The target is DsrE, a sulfur reduction protein from Thermodesulfobacteriaceae. The sequence shown may be a single domain of it.

Target sequence: MRFLILISSDNPEVVWNAFRISNLILDQGDQASVFLNGPSVAYQKIDSQRFPIRKLARDLVLKGGHLWA

The binder is a nanobody, numbered sequentially along its chain rather than by an antibody scheme.

Starting sequence: QVQLQESGGGLVQAGGSLRLSCAASGTISSDQLMGWYRQAPGKERELVASILRSGITIYADSVKGRFTISRDNAKNTVYLQMNSLKPEDTAVYYCAVTSIAHITRVEAVAYWGQGTQVTVSS

Backbone model:
């Protein structure tokens, strides 16, 4: 199936979980698109070692997922 | 232990709207989603929409733009607003609680409601 994940937060843990969910969907053989709305468009700035958001966003795209803003 | 109570199903003509509600008793953790799955006759149960307490929402592509999931954390209740309904939306809709790790794995769902029938006639 194809899924859409919507994020509207700049909280690092929330954004990290959204990318975790999206990657898990792709790992199960489904399709995932992530829509970044409002404060979440700045997701690259809230990246950290505890919340590796940039890595998960890159992994999403490499697995055939899509990022929108 | 969590118990789920659905309401709001029924019969509606194509193009119409319905709003489903699901009230949860018990504690839903921050890493659990509340959401809706559906099962049409002769088909497997599939994820429709789900929401975290944080507000992250997930939609099946077949319902995006037509269905909206929302959550009232104070009432521990989720809602599914279903607009522009089509005959292919006909199914039993189940409220469910699941972990992030198992969101598309029906066999791993922690708690199910009793189901509510939605029938969309042409």
């Amino acid at each position: 199936m194809r899924f859409l994940i919507l994020i509207s937060s700049d909280n690092p843990e929330v954004v990290w979980n959204a990318f975790r969910i999206s990657n898990l969907i792709l790992d199960q053989g489904d399709q995932a698109s992530v829509f970044l709305n409002g404060p979440s468009v700045a997701y690259q700035k809230i990246d950290s070692q505890r919340f590796p958001i940039r890595k998960l966003a890159r992994d999403l795209v490499l697995k055939g997922g899509h990022l929108w803003a | 232990q969590v118990q789920l109570q659905e309401s709001g199903g029924g019969l509606v003509q194509a193009g119409g709207s319905l709003r489903l509600s699901c009230a949860a008793s018990g504690t839903i953790s921050s890493d659990q989603l509340m959401g809706w799955y559906r099962q049409a006759p002769g088909k497997e149960r599939e994820l429709v929409a789900s929401i975290l307490r944080s507000g992250i929402t997930i939609y099946a592509d077949s319902v995006k733009g037509r269905f909206t999931i929302s959550r009232d954390n104070a009432k521990n209740t989720v809602y599914l607003q279903m607009n522009s309904l089509k005959p292919e939306d006909t199914a039993v809709y189940y409220c469910a609680v699941t972990s992030i790790a198992h969101i598309t794995r029906v066999e791993a769902v922690a708690y199910w409601g009793q189901g509510t029938q939605v029938t969309v006639s042409s």

The site combines the target's first strand, Arg2 to Ile7, with a helical surface that presents Val14, Asn17, Ala18, Arg20, Ile21, Leu24, Ile25 and Gln28. At the start, binder residues 57, 59 and 61 form backbone hydrogen bonds with target Leu6, Leu4 and Arg2, like neighbouring strands in a sheet. CDR2 and CDR3 also reach the helix.

All structures and binding effects described here are computed, and none has been measured. Each trial is compared with the baseline, the best design up to that point.

## Trial 1: Position 56

With Ile56 to Gly in CDR2, the nanobody is predicted to bind far worse. The isoleucine lies against target Val14, Asn17 and Ala18, whereas the glycine variant cannot be placed with confidence. Removing the side chain probably costs hydrophobic burial and loosens the backbone beside the paired strand. The baseline stands.

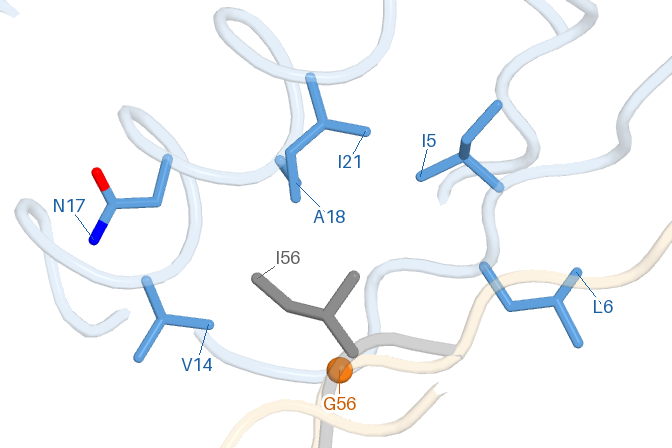
Ile56 to Gly near target Val14, Asn17 and Ala18, with the old side chain in gray, the new residue in orange and target residues in blue. Here and below, any dashes link polar atoms that lie close in one sampled model; the text follows the consensus of the predictions, so the two can differ.

## Trial 2: Positions 100 and 105

Ile100 to Leu and Arg105 to His, both in CDR3, reduce predicted binding. Leucine touches target Ile21 as isoleucine does, and histidine keeps arginine's contact with target Gln28 while adding a hydrogen bond to it. These contacts do not explain the decline, and neither mutation is kept.

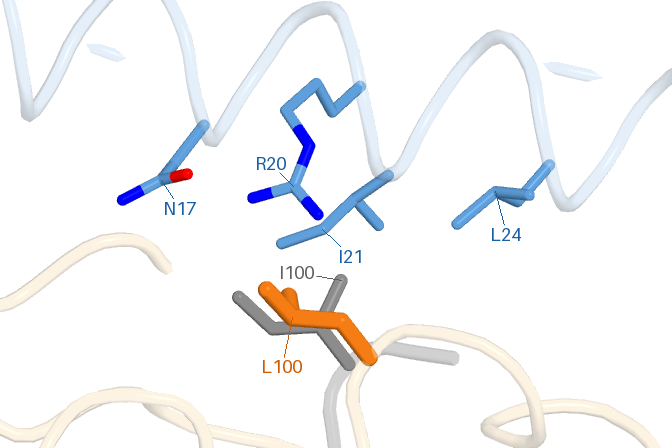
Ile100 to Leu beside target Asn17, Arg20, Ile21 and Leu24.

## Trial 3: Positions 102 and 103

His102 to Ser and Ile103 to Gly together improve predicted binding. His102 has no stable contact, and serine only grazes target Leu24 and Gln28. Glycine gives up isoleucine's packing against target Ile25, and binder Thr104 leaves target Phe3, but binder Ile100 gains target Asn17 and Arg20. A slimmer CDR3 may settle differently along the helix, though the credit cannot be divided. Both mutations enter the baseline.

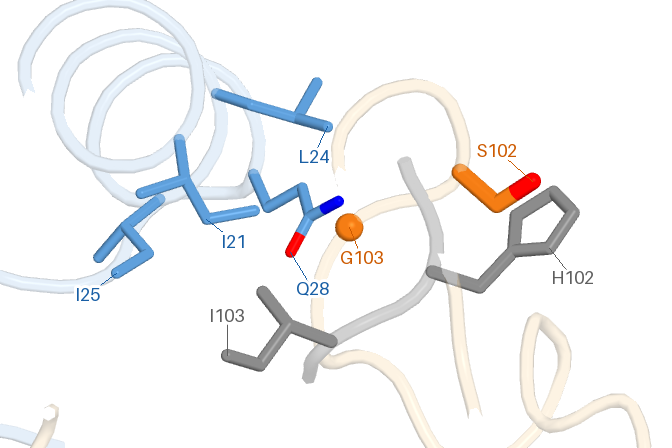
His102 to Ser and Ile103 to Gly, with target Ile21, Leu24, Ile25 and Gln28.

## Trial 4: Position 31

Asp31 to Ile in CDR1 is predicted to destabilize the complex severely. The aspartate makes no lasting contact with the target, yet the variant has no reliable binding geometry. No direct interaction accounts for this, so any effect may be indirect. Asp31 stays.

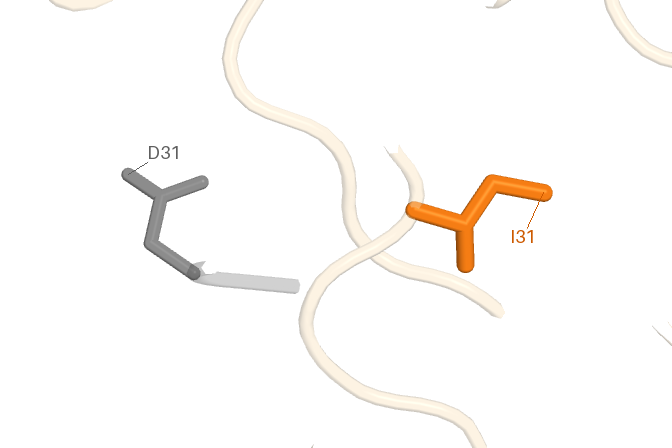
Asp31 to Ile, laid onto the earlier design's pose, with no target residue close enough to draw.

## Trial 5: Position 103

Predicted binding falls sharply with Gly103 to Asp. Glycine sits at the fringe of target Ile21, Leu24 and Gln28, and with aspartate the modelled arrangement becomes uncertain. A carboxylate would plausibly shed water near this largely nonpolar surface without finding a compensating partner. The mutation is dropped.

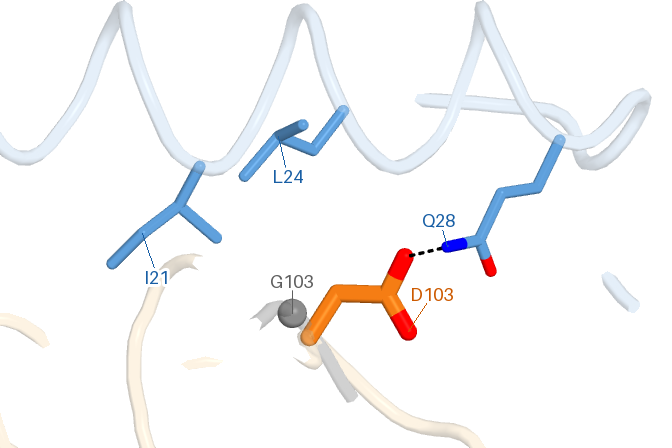
Gly103 to Asp facing target Ile21, Leu24 and Gln28.

## Trial 6: Position 57

Thr57 to Ala in CDR2 gives a design predicted to bind much worse. The backbone hydrogen bond to target Leu6 survives, but binder Ala60 loses its contact with target Phe3. Alanine favors strand conformations less than threonine and covers less surface, either of which could weaken the pairing. The baseline is unchanged.

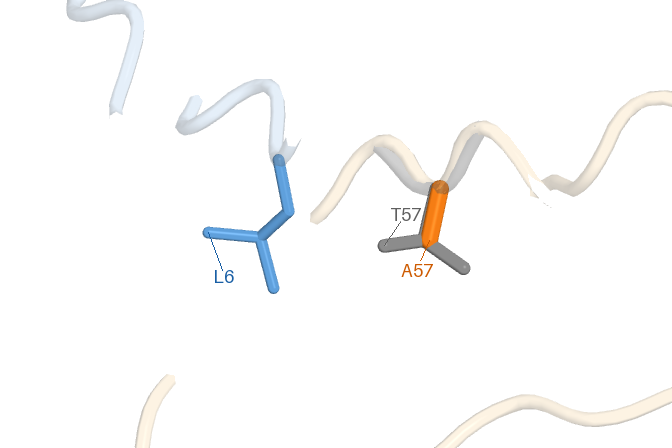
Thr57 to Ala next to target Leu6.

## Trial 7: Position 57

Thr57 to Leu is predicted to stabilize the complex. Leucine keeps threonine's backbone hydrogen bond to target Leu6 and also packs against that residue. The longer, nonpolar side chain probably reinforces the strand pairing by burying hydrophobic surface. Leu57 joins the baseline.

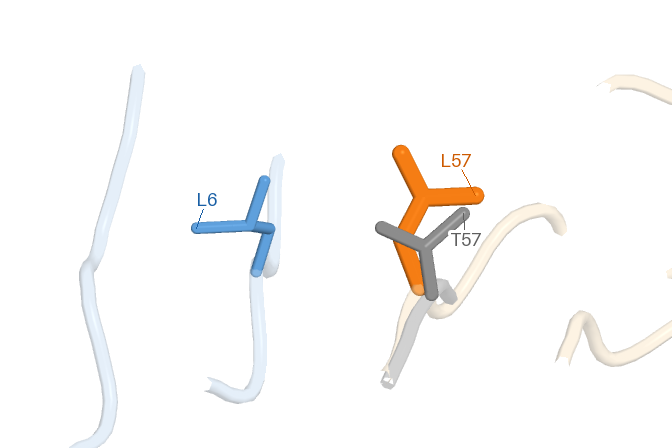
Thr57 to Leu alongside target Leu6.

## Trial 8: Positions 59 and 103

Combining Tyr59 to Asp with Gly103 to Thr greatly reduces predicted binding. In the baseline, Tyr59 bonds through its backbone to target Leu4 and rests on Leu6, while Gly103 skims target Ile21 and Leu24. The variant finds no dependable position. Trading an aromatic ring for a charge beside leucines is a plausible cause, but the threonine may contribute. Both are discarded.

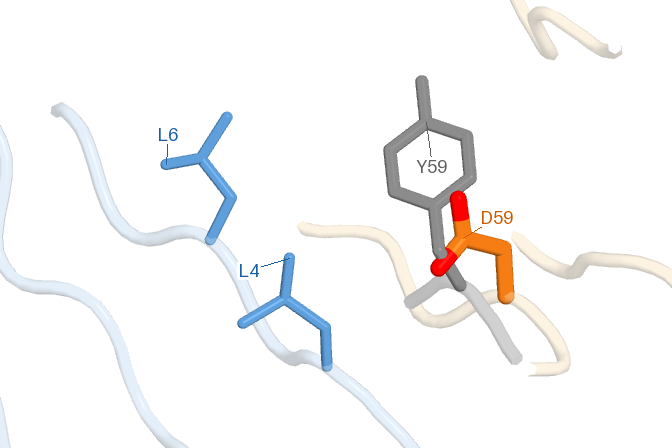
Tyr59 to Asp, with target Leu4 and Leu6.

## Trial 9: Positions 100 and 101

Ile100 to Phe with Ala101 to Ile leaves predicted binding about the same. Phenylalanine retains target Asn17 and Arg20 and adds Ile21, while residue 101 stays peripheral. Binder Ser102 gains a hydrogen bond to target Gln28, and binder Thr104 meets target Phe3 and Ile25, but binder Ile58 loses target Ile5. Gains in CDR3 may be offset at the strand. The pair is not adopted.

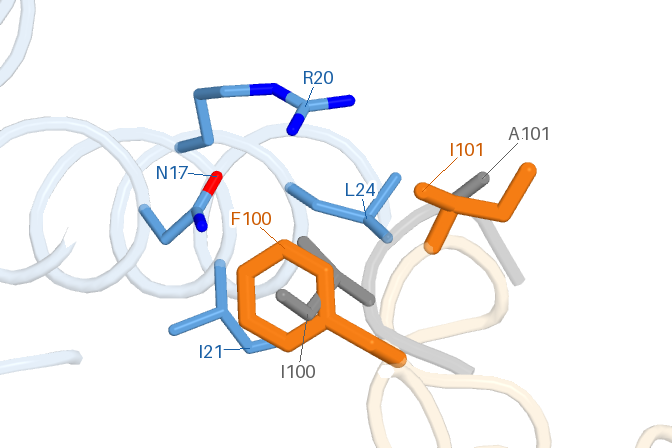
Ile100 to Phe and Ala101 to Ile near target Asn17, Arg20, Ile21 and Leu24.

## Trial 10: Position 58

The Ile58 to Pro variant is predicted to bind far worse. Isoleucine bridges strand and helix by touching target Phe3, Ile5 and Ile21, and with proline no convincing complex emerges. Proline has a shorter reach and a constrained backbone, so it probably disturbs both this hydrophobic cluster and the pairing on either side. Ile58 is retained.

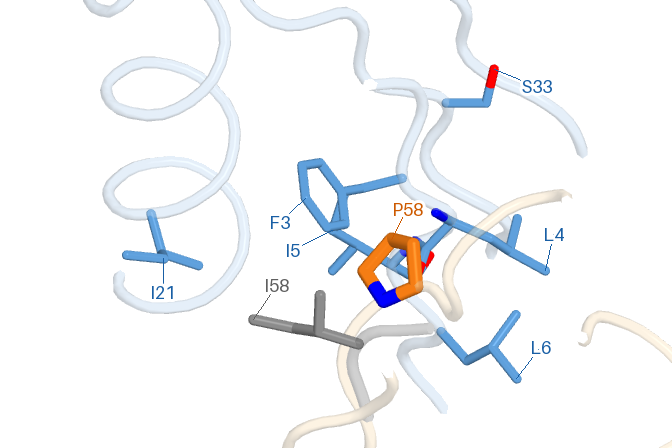
Ile58 to Pro, laid onto the earlier design's pose, with target residues including Phe3, Ile5 and Ile21.

## Trial 11: Position 103

Gly103 to Lys is predicted to destabilize the complex strongly. Where glycine brushes target Ile21 and Leu24, lysine lies against Gln28, and binder Ile100 regains target Ile21. The added contacts do not explain the loss. Taken with the aspartate result, it suggests that neither sign of charge suits this position. Glycine remains.

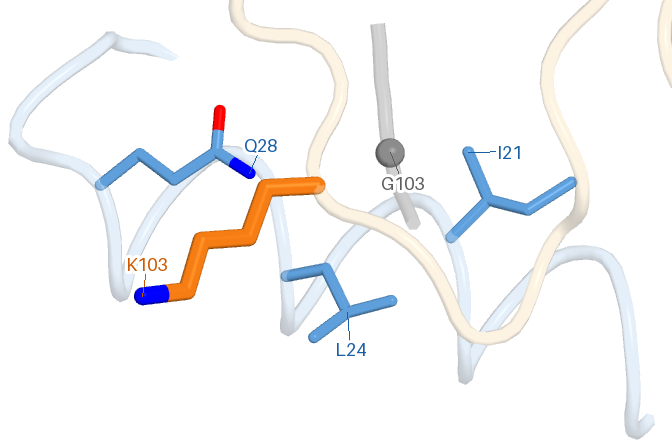
Gly103 to Lys among target Ile21, Leu24 and Gln28.

## Trial 12: Position 103

Predicted binding is essentially unchanged by Gly103 to Val. Like glycine, valine makes only a glancing contact with target Ile21. Binder Ile56 picks up target Ile7, binder Thr104 returns to target Phe3, and binder Ile100 exchanges target Arg20 for Ile21. There appears to be room for a small nonpolar side chain, which points to charge or length as the earlier difficulty. The baseline keeps glycine.

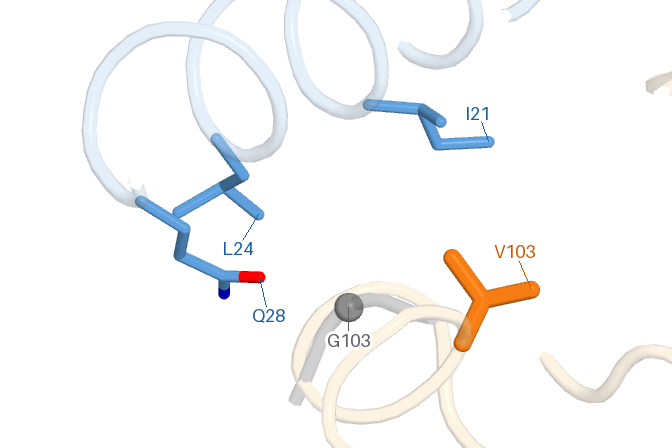
Gly103 to Val, with target Ile21, Leu24 and Gln28.

## Trial 13: Positions 57 and 59

Leu57 to Val and Tyr59 to Trp bring a large drop in predicted binding. Tryptophan preserves tyrosine's backbone bond to target Leu4 and its packing on Leu6. Valine, however, loses both the hydrogen bond and the close packing with target Leu6. Binder Asp61 gains target Leu4, while binder Ile56 loses target Asn17. The pairing seems to fray, either because valine is too short or because tryptophan crowds it. Neither is carried forward.

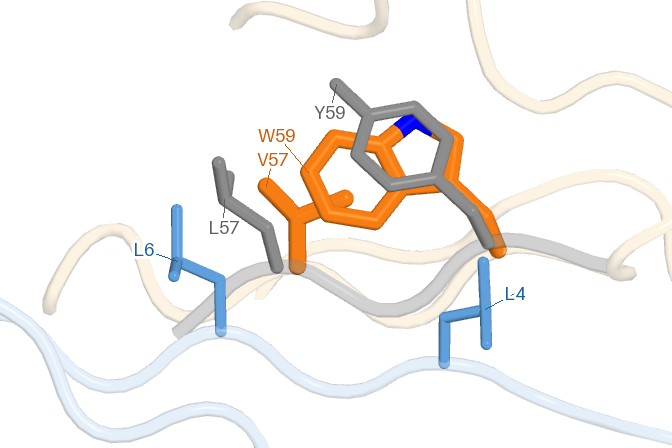
Leu57 to Val and Tyr59 to Trp opposite target Leu4 and Leu6.

## Trial 14: Positions 54 and 100

With Ser54 to Ala and Ile100 to Val, the design is predicted to bind better. Alanine gives up serine's contact with target Val14, and binder Ile56 leaves target Asn17, but binder Gly55 forms a backbone hydrogen bond with target Ser8. Valine holds target Asn17 and Arg20 and adds Ile21. Longer strand pairing and a closer fit to the helix could each help, and the trial does not separate them. Both mutations pass into the baseline.

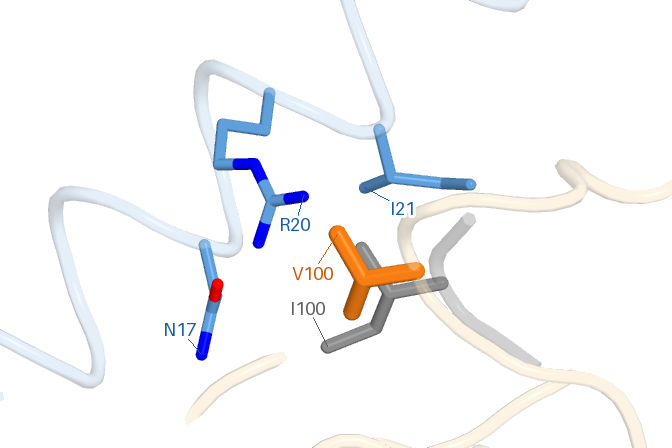
Ile100 to Val beside target Asn17, Arg20 and Ile21.

## Trial 15: Positions 54 and 57

Ala54 to Gln plus Leu57 to Ile makes little difference to predicted binding. Neither residue at 54 engages the target consistently. Isoleucine keeps the backbone bond to target Leu6 but lacks leucine's packing against it. That particular contact therefore seems dispensable here, and a large aliphatic residue that preserves the pairing may suffice. The baseline stays as it is.

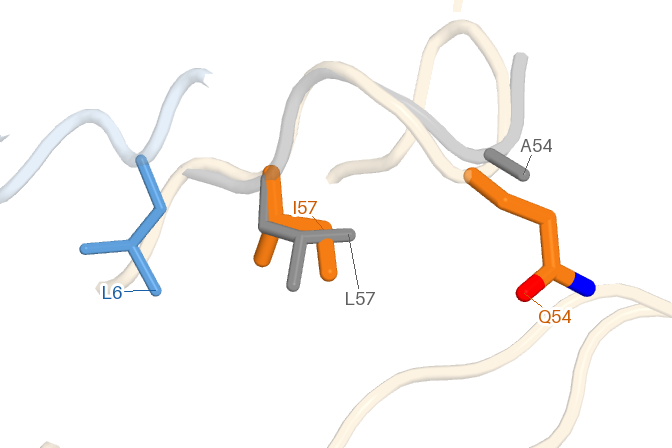
Ala54 to Gln and Leu57 to Ile, with target Leu6.

## Trial 16: Positions 52 and 105

Leu52 to Ile and Arg105 to Lys are predicted to leave the complex about as stable. Leucine contacts target Asn17, whereas isoleucine only grazes Ile21. Lysine stays against target Gln28 but trades arginine's hydrogen bond to that residue's backbone for a salt bridge with target Asp30. Surface salt bridges often yield little because water competes for both charges, which may apply here. The mutations are set aside.

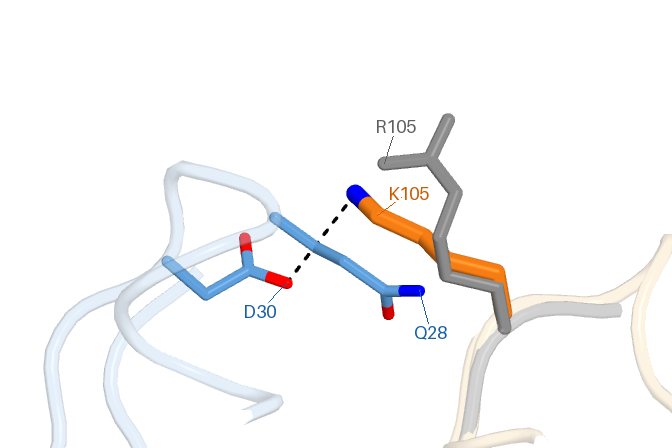
Arg105 to Lys near target Gln28 and Asp30.

## Trial 17: Positions 31 and 108

When Asp31 to Ile is paired with Ala108 to Asp, predicted binding holds roughly level. Either residue at 31 makes only slight contact with target Asn17. Asp108 forms a hydrogen bond to target Gln28 that alanine lacks, while binder Val100 loses target Arg20. The heavy penalty of trial 4 does not recur, perhaps because of Asp108 or the changed baseline. Neither mutation is taken up.

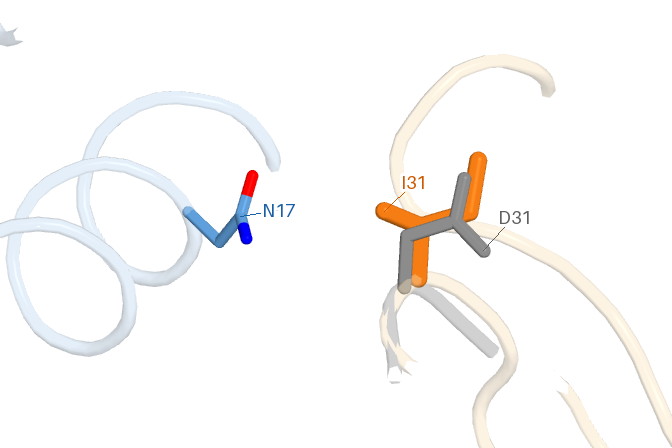
Asp31 to Ile near target Asn17.

## Trial 18: Position 52

Leu52 to Tyr in CDR2 improves predicted binding. Leucine reaches only target Asn17, but tyrosine spans Val14, Asn17 and Ile21 and forms a hydrogen bond to Asn17. Binder Leu33 now meets target Ile21 as binder Ile58 and Thr104 withdraw from it, and binder Ile56 gains target Ile7. A broad ring with a polar tip appears well matched to this mix of aliphatic and amide groups. Tyr52 becomes part of the baseline.

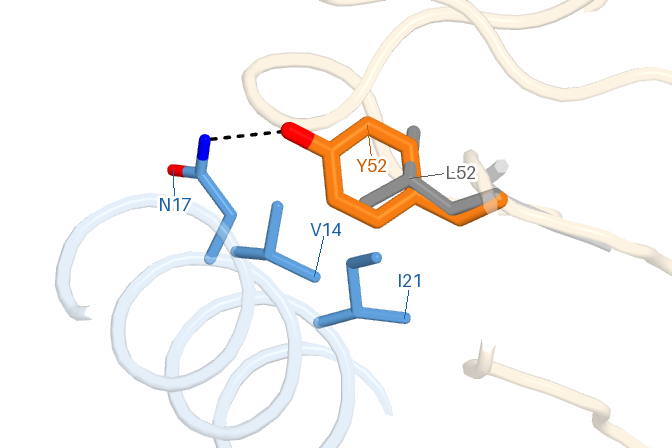
Leu52 to Tyr against target Val14, Asn17 and Ile21.

## Trial 19: Positions 52 and 59

Tyr52 to Val together with Tyr59 to Phe is predicted to bind far worse. Phenylalanine maintains the contacts with target Leu4 and Leu6, but valine keeps none of Tyr52's hold on the helix. Binder Leu33 loses target Ile21 as binder Ile58 and Thr104 return to it, and binder Ile56 shifts from target Ile7 to Asn17. Position 52 is the likelier cause, although losing the hydroxyl at 59 may also matter. Both tyrosines stay.

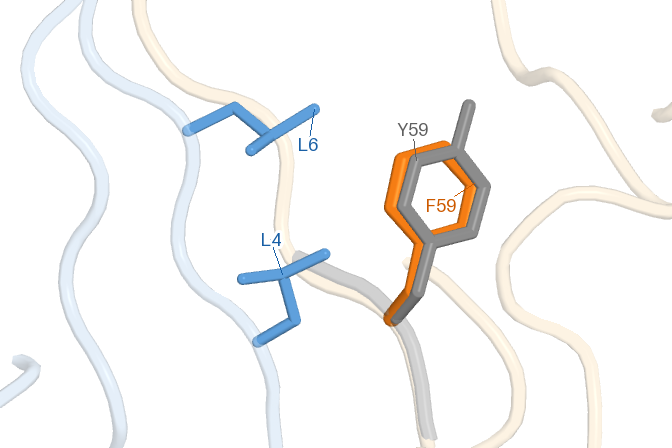
Tyr59 to Phe, with target Leu4 and Leu6.

## What the target favors

The best design is the one from trial 18, which carries Tyr52, Ala54, Leu57, Val100, Ser102 and Gly103. It is predicted to bind far better than the starting nanobody, and its interface is modelled with confidence.

Final sequence: QVQLQESGGGLVQAGGSLRLSCAASGTISSDQLMGWYRQAPGKERELVASIYRAGILIYADSVKGRFTISRDNAKNTVYLQMNSLKPEDTAVYYCAVTSVASGTRVEAVAYWGQGTQVTVSS

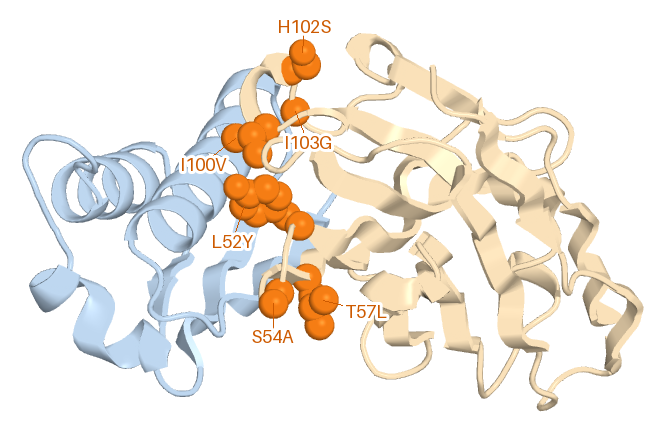
The final complex, with the target in pale blue, the binder in pale orange and side chains that differ from the start as orange spheres.

The predictions favor a binder that pairs with the target's first strand, through backbone bonds from residues 55, 57, 59 and 61 to target Ser8, Leu6, Leu4 and Arg2. Nonpolar side chains support this pairing: Ile56 against target Ile7, Val14 and Ala18, leucine or perhaps isoleucine at 57, and Ile58 against target Phe3 and Ile5. Tyrosine is the safest choice at 59, although its replacements are only tested alongside other mutations.

On the helix, the predictions favor tyrosine at 52, which offers both packing and a hydrogen bond around target Asn17. They also favor a compact CDR3, with hydrophobic Val100 against target Asn17, Arg20 and Ile21, serine at 102, and glycine or valine at 103. They weigh against glycine at 56, alanine at 57, proline at 58 and a charged residue at 103. Added polar contacts around target Gln28 and Asp30 bring no predicted gain in the combinations tried.